Scientist: One tryptophan stands out on this target, a Rieske domain-containing protein from Pseudomonadota: it sits in a loop between a proline and a histidine, in the stretch reading CPWH. Rieske domains typically hold an iron-sulfur cluster with paired cysteines and histidines.

Target: MMKVGEMSELSAEKPLRVSLGSEKILIFLVNGAPVATAARCPHAHGPLHQGELCGTVLTCPWHGWSFDLVTGECEEDPDLLLQRYDVKVDGNDILVSQVPA

Starting nanobody: EVQLVESGGGLVQPGGSLRLSCAASGSISSDTDMAWYRQAPGKGRELVAGISSIGIIIYADSVKGRFTISRDNAKNTLYLQMNSLRPEDTAVYYCAFFVWDDVTNDILDYWGQGTLVTVSS

The two are predicted to dock like this:
């Protein structure tokens, strides 16, 4: 696992935009816990950092497709998954696996 | 630093056409998403059309078949051709560039100041 940020940087209002090796990922605060996702929507490549998070559901701003951040499942297409990464918190450190979940 | 300047807004009758332009200053990486958003009075900002860095084009359902997004990479300019305009299209239109910087691994958001489009009934 790789340190990508700190819990003190994370807010409910905006995701952290961080790198995981050569990949750009987002860290959302979901019910007090960090959740790591790909930064681009798998539907149309849209910028997920511009999306709206309501509870556990992230809505992409481009076509408005919704993804449950806990499961990765797309509401509009059951075969489409949002890429997620395993996350661990060690003190104030946010650690993310480079192997997709 | 990138600055975006919109132009081409104005007053038009229903059924008319307008062409919006958004010119970017400075050099922009090829890994840039470009989009038009709009905000009507009393409403939130919504996506109208976008071109991803890899050339995927999307439109909001409300504008499909009437609006055409295009770009000129040599001029760093984004366009929106708006045909068959309706009163519901009245809004301030904003261009946005989302630059995916591989050196810093930042995603950098640039927004224009907006250009008003009024479609009179």
């Amino acid at each position: 696992m790789m340190k990508v940020g700190e819990m003190s940087e994370l807010s409910a209002e905006k995701p952290l935009r961080v790198s995981l090796g050569s990949e750009k990922i987002l860290i959302f605060l979901v019910n007090g816990a960090p959740v790591a996702t790909a930064a681009r929507c798998p539907h149309a490549h849209g910028p997920l950092h511009q999306g709206e998070l309501c509870g556990t559901v992230l809505t992409c701003p481009w076509h408005g497709w919704s993804f449950d951040l806990v499961t990765g499942e797309c509401e509009e297409d059951p075969d489409l998954l949002l890429q997620r990464y395993d996350v661990k918190v060690d003190g104030n450190d946010i650690l993310v696996s480079q192997v997709p979940a | 630093e990138v600055q975006l300047v919109e132009s081409g807004g104005g007053l038009v009758q229903p059924g008319g056409s307008l062409r919006l332009s958004c010119a970017a200053s400075g050099s922009i990486s090829s890994d840039t998403d470009m989009a038009w958003y709009r905000q009507a009075p009393g409403k939130g900002r919504e996506l109208v059309a976008g071109i991803s860095s890899i050339g995927i084009i999307i439109y909001a359902d409300s504008v499909k078949g009437r609006f055409t997004i295009s770009r000129d990479n040599a001029k760093n300019t984004l366009y929106l051709q708006m045909n068959s305009l309706r009163p519901e299209d009245t809004a301030v239109y904003y261009c946005a560039f989302f630059v995916w910087d591989d050196v810093t691994n930042d995603i950098l958001d640039y927004w224009g100041q907006g250009t008003l489009v009024t479609v009179s009934s």

Residues are numbered sequentially along each chain. What meets that tryptophan, Trp62, at the start?

Colleague: The binder's Asp33, Leu47, Ser52 and Ile58 all pack on it. Nearby, the binder's acidic residues pair with the target's Arg17, Lys24 and Arg40. No binding measurement stands behind any of this; structures and outcomes alike are computed.

Scientist: Take Asp109 in CDR3 first. What does the mutation Asp109 to Trp do?

Colleague: It is predicted to be damaging, so the starting design remains the incumbent. Asp109 forms a salt bridge with the target's Arg17 and hydrogen bonds to its His49 and Gln50. The model cannot place Trp109 reliably. A likely reason is that tryptophan has no negative charge to offer the arginine.

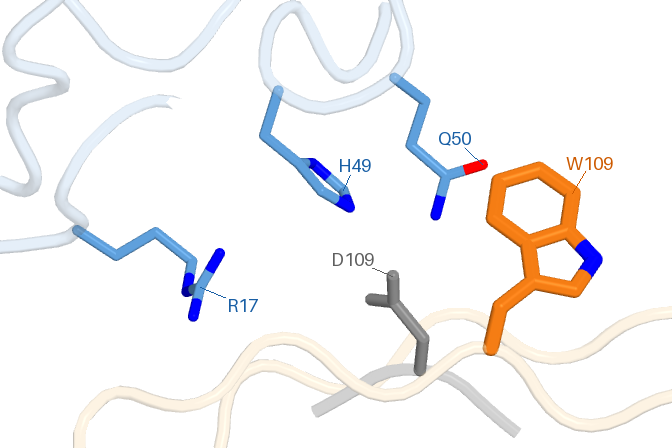
Asp109 to Trp in close-up, with the old side chain gray, the new one orange, and the target's Arg17, His49 and Gln50 blue. The close-ups each come from a single predicted structure, whose polar contacts are dashed; some don't hold up in repeat predictions, and the text doesn't count them.

Scientist: Next, a pair on the starting design: Ser52 to Ile in CDR2 and Phe98 to Met in CDR3.

Colleague: The modelled interface improves, and this design becomes the incumbent. Ser52 packs only on the target's Trp62, whereas Ile52 reaches His45 as well. Met98 keeps Phe98's packing on Pro47 but gives up Gln50, which the binder's Tyr37 now hydrogen-bonds, along with Trp62. Asp31 loses its salt bridge with Arg40. The larger, greasier isoleucine plausibly suits the tryptophan, but the two mutations are not separated.

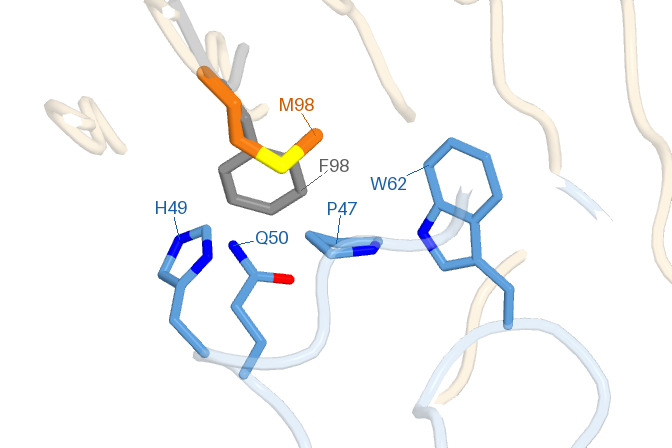
Phe98 to Met in close-up, with the target's Pro47, His49, Gln50 and Trp62.

Scientist: On that incumbent, what about Leu108 to Lys, in CDR3?

Colleague: It is tolerated, with a score about level, and the incumbent stays. Leu108 only grazes the target's Arg17, and Lys108 finds no lasting partner. Presumably a side chain that contributes so little can be swapped at little cost.

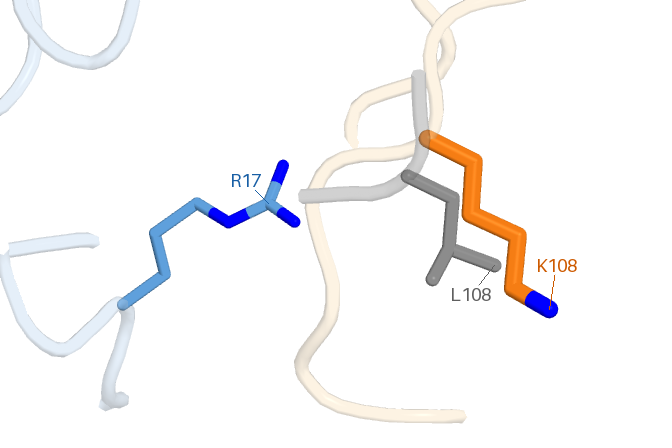
Leu108 to Lys in close-up, with the target's Arg17.

Scientist: Then two more CDR3 mutations together, Asp102 to Val and Ile107 to Leu.

Colleague: This design is a poorer predicted binder and is dropped. Asp102 makes a salt bridge with the target's Lys24. Ile107 hydrogen-bonds to Arg17 through its backbone and packs on Arg17, Lys24 and His49. Neither replacement gets a dependable position in the model. Valine cannot pair with a lysine's charge, which may be part of it, but the design does not show which mutation matters more.

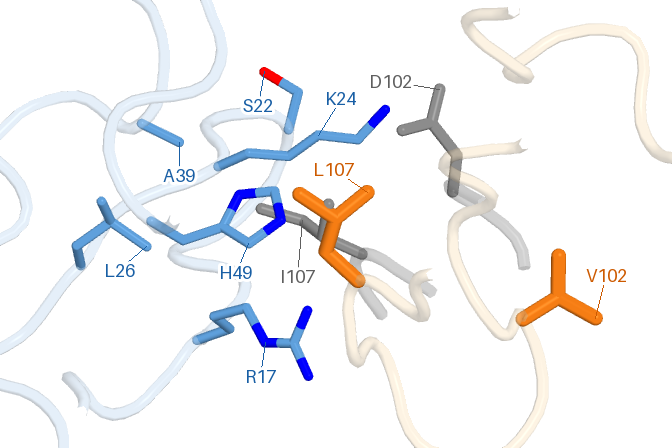
Ile107 to Leu and Asp102 to Val in close-up, with the target's Arg17, Lys24 and His49 among the residues drawn.

Scientist: Position 107 comes up again, as Ile107 to Asn, now with Ile58 to Val in CDR2.

Colleague: The predicted effect is strongly positive, and this design takes over as the incumbent. Asn107 keeps the backbone hydrogen bond to the target's Arg17, and its side chain adds another, to that arginine's backbone. It no longer packs on Lys24 or His49. Val58 still packs on Trp62 but leaves His63. Elsewhere, the binder's Asp31 gains a salt bridge with Lys24, and Ile56 now packs on His45. Asparagine's polar side chain can make a bond that isoleucine's cannot, a plausible contributor, though the credit stays shared.

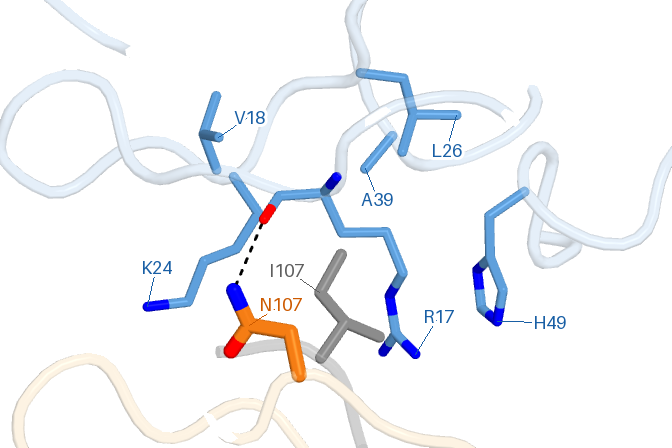
Ile107 to Asn in close-up, with the target's Arg17, Lys24 and His49 among the residues drawn.

Scientist: From there, Tyr59 to His in CDR2 with Trp100 to Met in CDR3?

Colleague: It is far inferior by the score, and the incumbent holds. Tyr59 hydrogen-bonds to the target's His63 through its backbone, while Trp100 packs on Arg17, Lys24 and Ala39. Neither new residue is placed with confidence. Losing the broad aromatic face of Trp100 may hurt, but this pair cannot say which change does the harm.

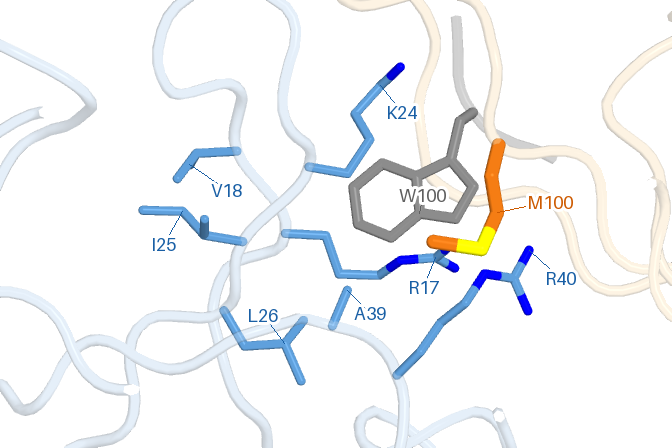
Trp100 to Met in close-up, with the target's Arg17, Lys24 and Ala39 among the residues drawn.

Scientist: Asp109 again, this time to Ser, which is small and polar.

Colleague: It is predicted to be highly damaging, so nothing is carried forward. In the incumbent, Asp109 still bridges to the target's Arg17, hydrogen-bonds to His49 and Gln50, and packs on His49. Ser109 has no trustworthy placement. Serine is polar but uncharged, so this result, like the tryptophan one, fits a need for negative charge opposite Arg17.

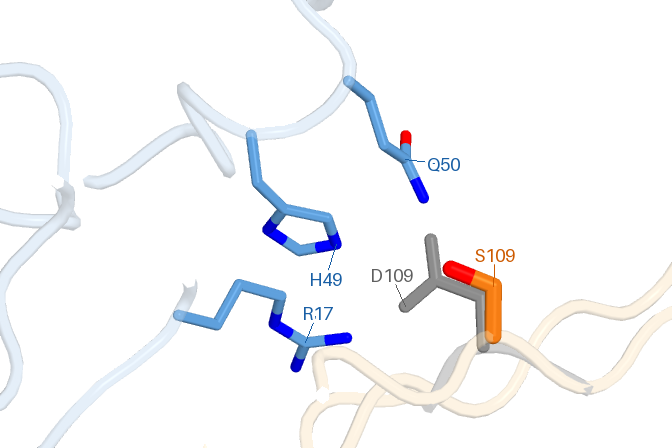
Asp109 to Ser in close-up, the variant laid onto the earlier design's pose, with the target's Arg17, His49 and Gln50.

Scientist: Now Val58 to Tyr together with Leu108 to Val.

Colleague: The modelled interface deteriorates sharply, and the incumbent is kept. Yet Tyr58 gains contacts: it packs on the target's Trp62 and His63 and hydrogen-bonds to the backbone of Trp62. Val108 grazes Arg17 just as Leu108 does. The binder's Tyr37 loses its hydrogen bond to Trp62. Tyrosine's extra bulk may crowd the site, though with two mutations that stays a guess.

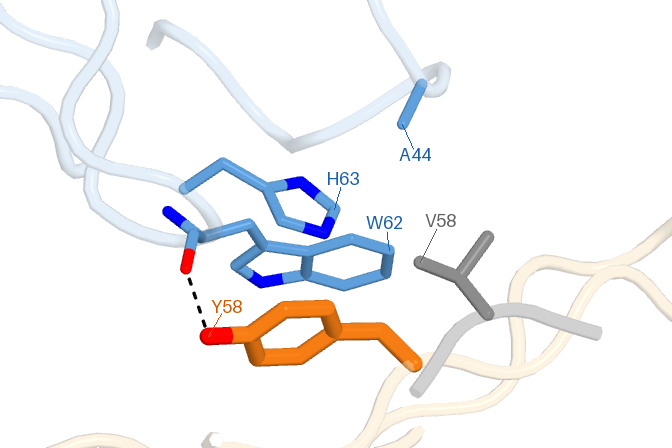
Val58 to Tyr in close-up, with the target's Ala44, Trp62 and His63.

Scientist: A single mutation next, Asn107 to Asp.

Colleague: This is a much poorer predicted binder, and the incumbent stands. Both of Asn107's hydrogen bonds to the target's Arg17 disappear, and Asp107 merely brushes Lys14. Asp31 also loses its salt bridge with Lys24, although Trp100 picks up contacts with Lys24, Arg40 and Pro47. Aspartate's charge should suit an arginine, so charge does not explain the drop; the lost bonds are the likelier cause.

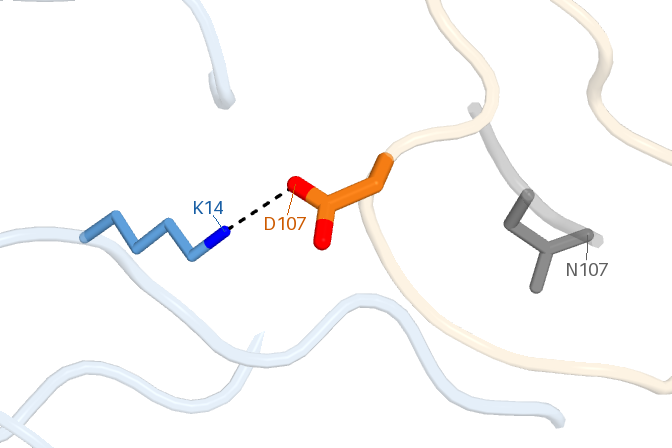
Asn107 to Asp in close-up, the old binder laid onto the new pose, with the target's Lys14.

Scientist: And Ile56 to Arg, in CDR2?

Colleague: The predicted effect is strongly negative, so Ile56 stays. It packs on the target's His45, and Arg56 settles on nothing. Asp31 switches its salt bridge from Lys24 to Arg40, and Met98 comes away from His49. The probable reason is that a charged side chain replaces a greasy one where packing is needed.

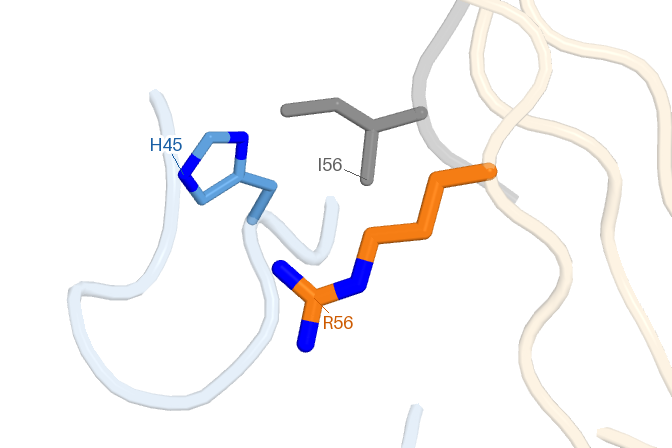
Ile56 to Arg in close-up, with the target's His45.

Scientist: Two aromatic mutations in CDR3 come together: Met98 to Phe and Trp100 to Tyr.

Colleague: The design is far inferior by the score, leaving the incumbent in place. The direct contacts look intact: Phe98 packs on the target's Pro47, His49 and Gln50, and Tyr100 touches the same three residues as Trp100. What goes is Asn107's pair of hydrogen bonds to Arg17 and Tyr37's bond to Gln50. The changes in size may shift the loop, but the contacts do not say which mutation is responsible.

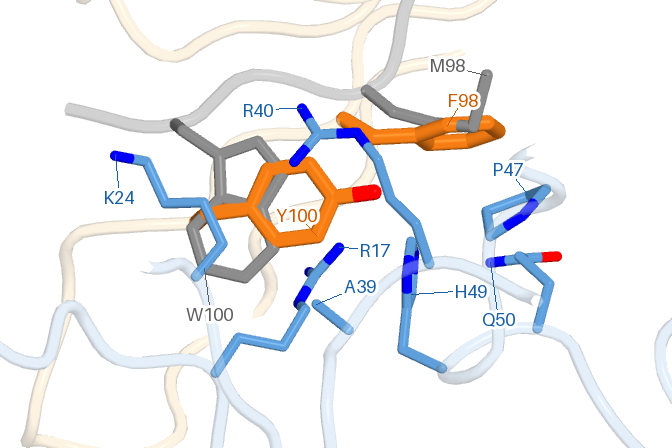
Trp100 to Tyr and Met98 to Phe in close-up, with the target's Arg17, Lys24, Pro47 and His49 among the residues drawn.

Scientist: In CDR2, Ile52 to Ser with Val58 to Asn?

Colleague: It is predicted to be damaging, and the incumbent remains. Ile52 packs on the target's His45 and Trp62; Ser52 scarcely meets His45. Asn58 does gain a hydrogen bond to the backbone of Ala44 and packing on His63. Serine is probably too small and polar to replace isoleucine's packing, but the pair is not untangled.

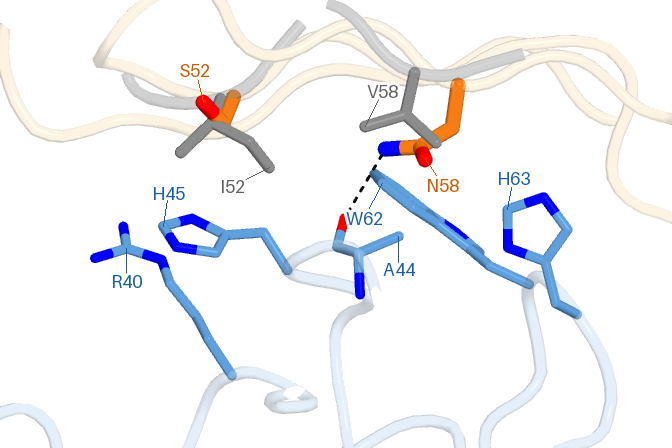
Val58 to Asn and Ile52 to Ser in close-up, with the target's Ala44, His45 and Trp62 among the residues drawn.

Scientist: Tyr59 returns, alone, as Tyr59 to Leu.

Colleague: It is predicted to be severely damaging and is not adopted. The backbone hydrogen bond to the target's His63 is lost, and Leu59 holds no steady contact. Leucine has the same backbone, so the contacts do not explain why that bond goes.

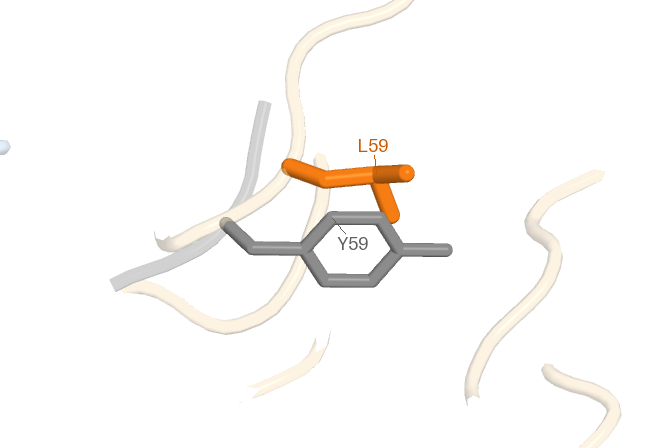
Tyr59 to Leu in close-up, with no target residue close enough to be drawn.

Scientist: Ala35 to Pro, in CDR1?

Colleague: This is a poorer predicted binder, and the incumbent keeps its alanine. Both residues lightly touch the target's Trp62, so the contacts offer no explanation.

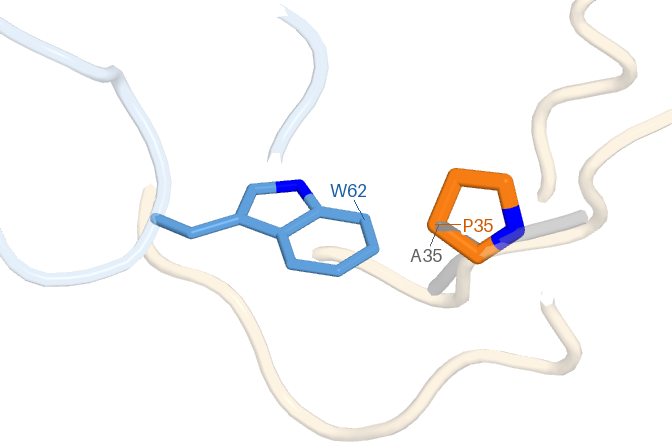
Ala35 to Pro in close-up, with the target's Trp62.

Scientist: Also in CDR1, Asp33 to Lys with Ala35 to Trp.

Colleague: The modelled interface is much worse, and the incumbent survives. Asp33 forms a salt bridge with the target's Arg40, and neither new side chain is modelled with confidence. Lysine would set positive charge against positive, a likely problem, but the bulky tryptophan arrives at the same time.

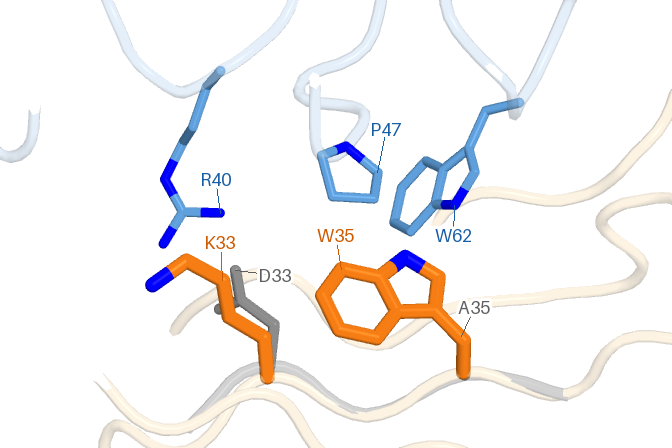
Asp33 to Lys and Ala35 to Trp in close-up, the variant laid onto the earlier design's pose, with the target's Arg40, Pro47 and Trp62.

Scientist: Back to position 108, with Leu108 to Asp.

Colleague: It is predicted to be advantageous, and this design becomes the incumbent. Leu108 hardly meets the target's Arg17, whereas Asp108 hydrogen-bonds to it through its backbone. A negative charge near an arginine may also help; lysine at this position, tried in an earlier incumbent, brings no gain.

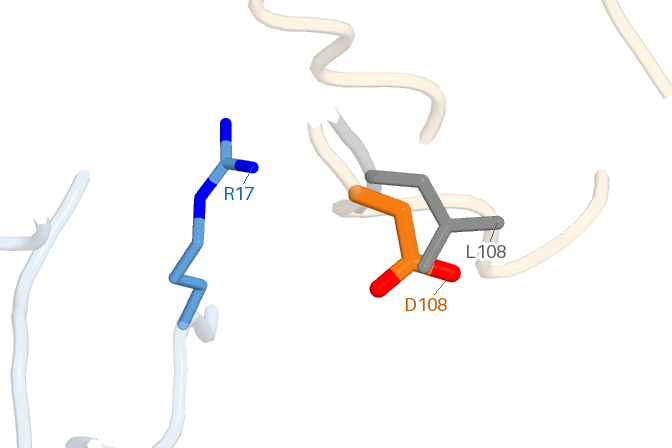
Leu108 to Asp in close-up, with the target's Arg17.

Scientist: Which design ends up best?

Colleague: That last one, with Ile52, Val58, Met98, Asn107 and Asp108. It is predicted to be far better than the start, on a modelled interface of moderate confidence.

Final design: EVQLVESGGGLVQPGGSLRLSCAASGSISSDTDMAWYRQAPGKGRELVAGIISIGIIVYADSVKGRFTISRDNAKNTLYLQMNSLRPEDTAVYYCAFMVWDDVTNDNDDYWGQGTLVTVSS

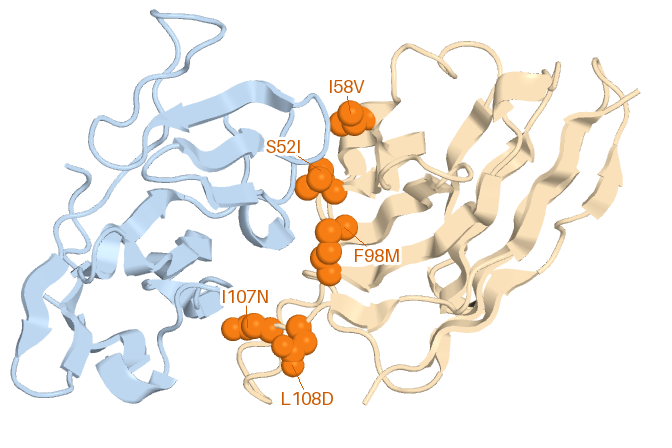
The whole final complex, with the target pale blue, the binder pale orange, and the side chains that differ from the start as orange spheres.

Scientist: So what does this target want from a binder?

Colleague: The predictions favor negative charge facing its basic residues. Asp109 opposite Arg17 has the clearest support, since both Trp and Ser fail there. Asp33 opposite Arg40 also looks worth keeping, though its only test is a paired one. At 107, asparagine is favored over aspartate, and its advantage over isoleucine comes from a paired design.

Around His45 and Trp62, they favor greasy side chains: Ile56 clearly over arginine, and Ile52 more tentatively over serine. A modest valine at 58 goes with the better designs, but every test there is paired. Trp100 and Met98 are best left alone, with the same caution.

Scientist: And what should be avoided?

Colleague: Replacing Tyr59 or putting proline at 35, even though the contacts do not explain either penalty. Nor should contacts simply be counted: Tyr58 adds some, and its design is still predicted to be far worse.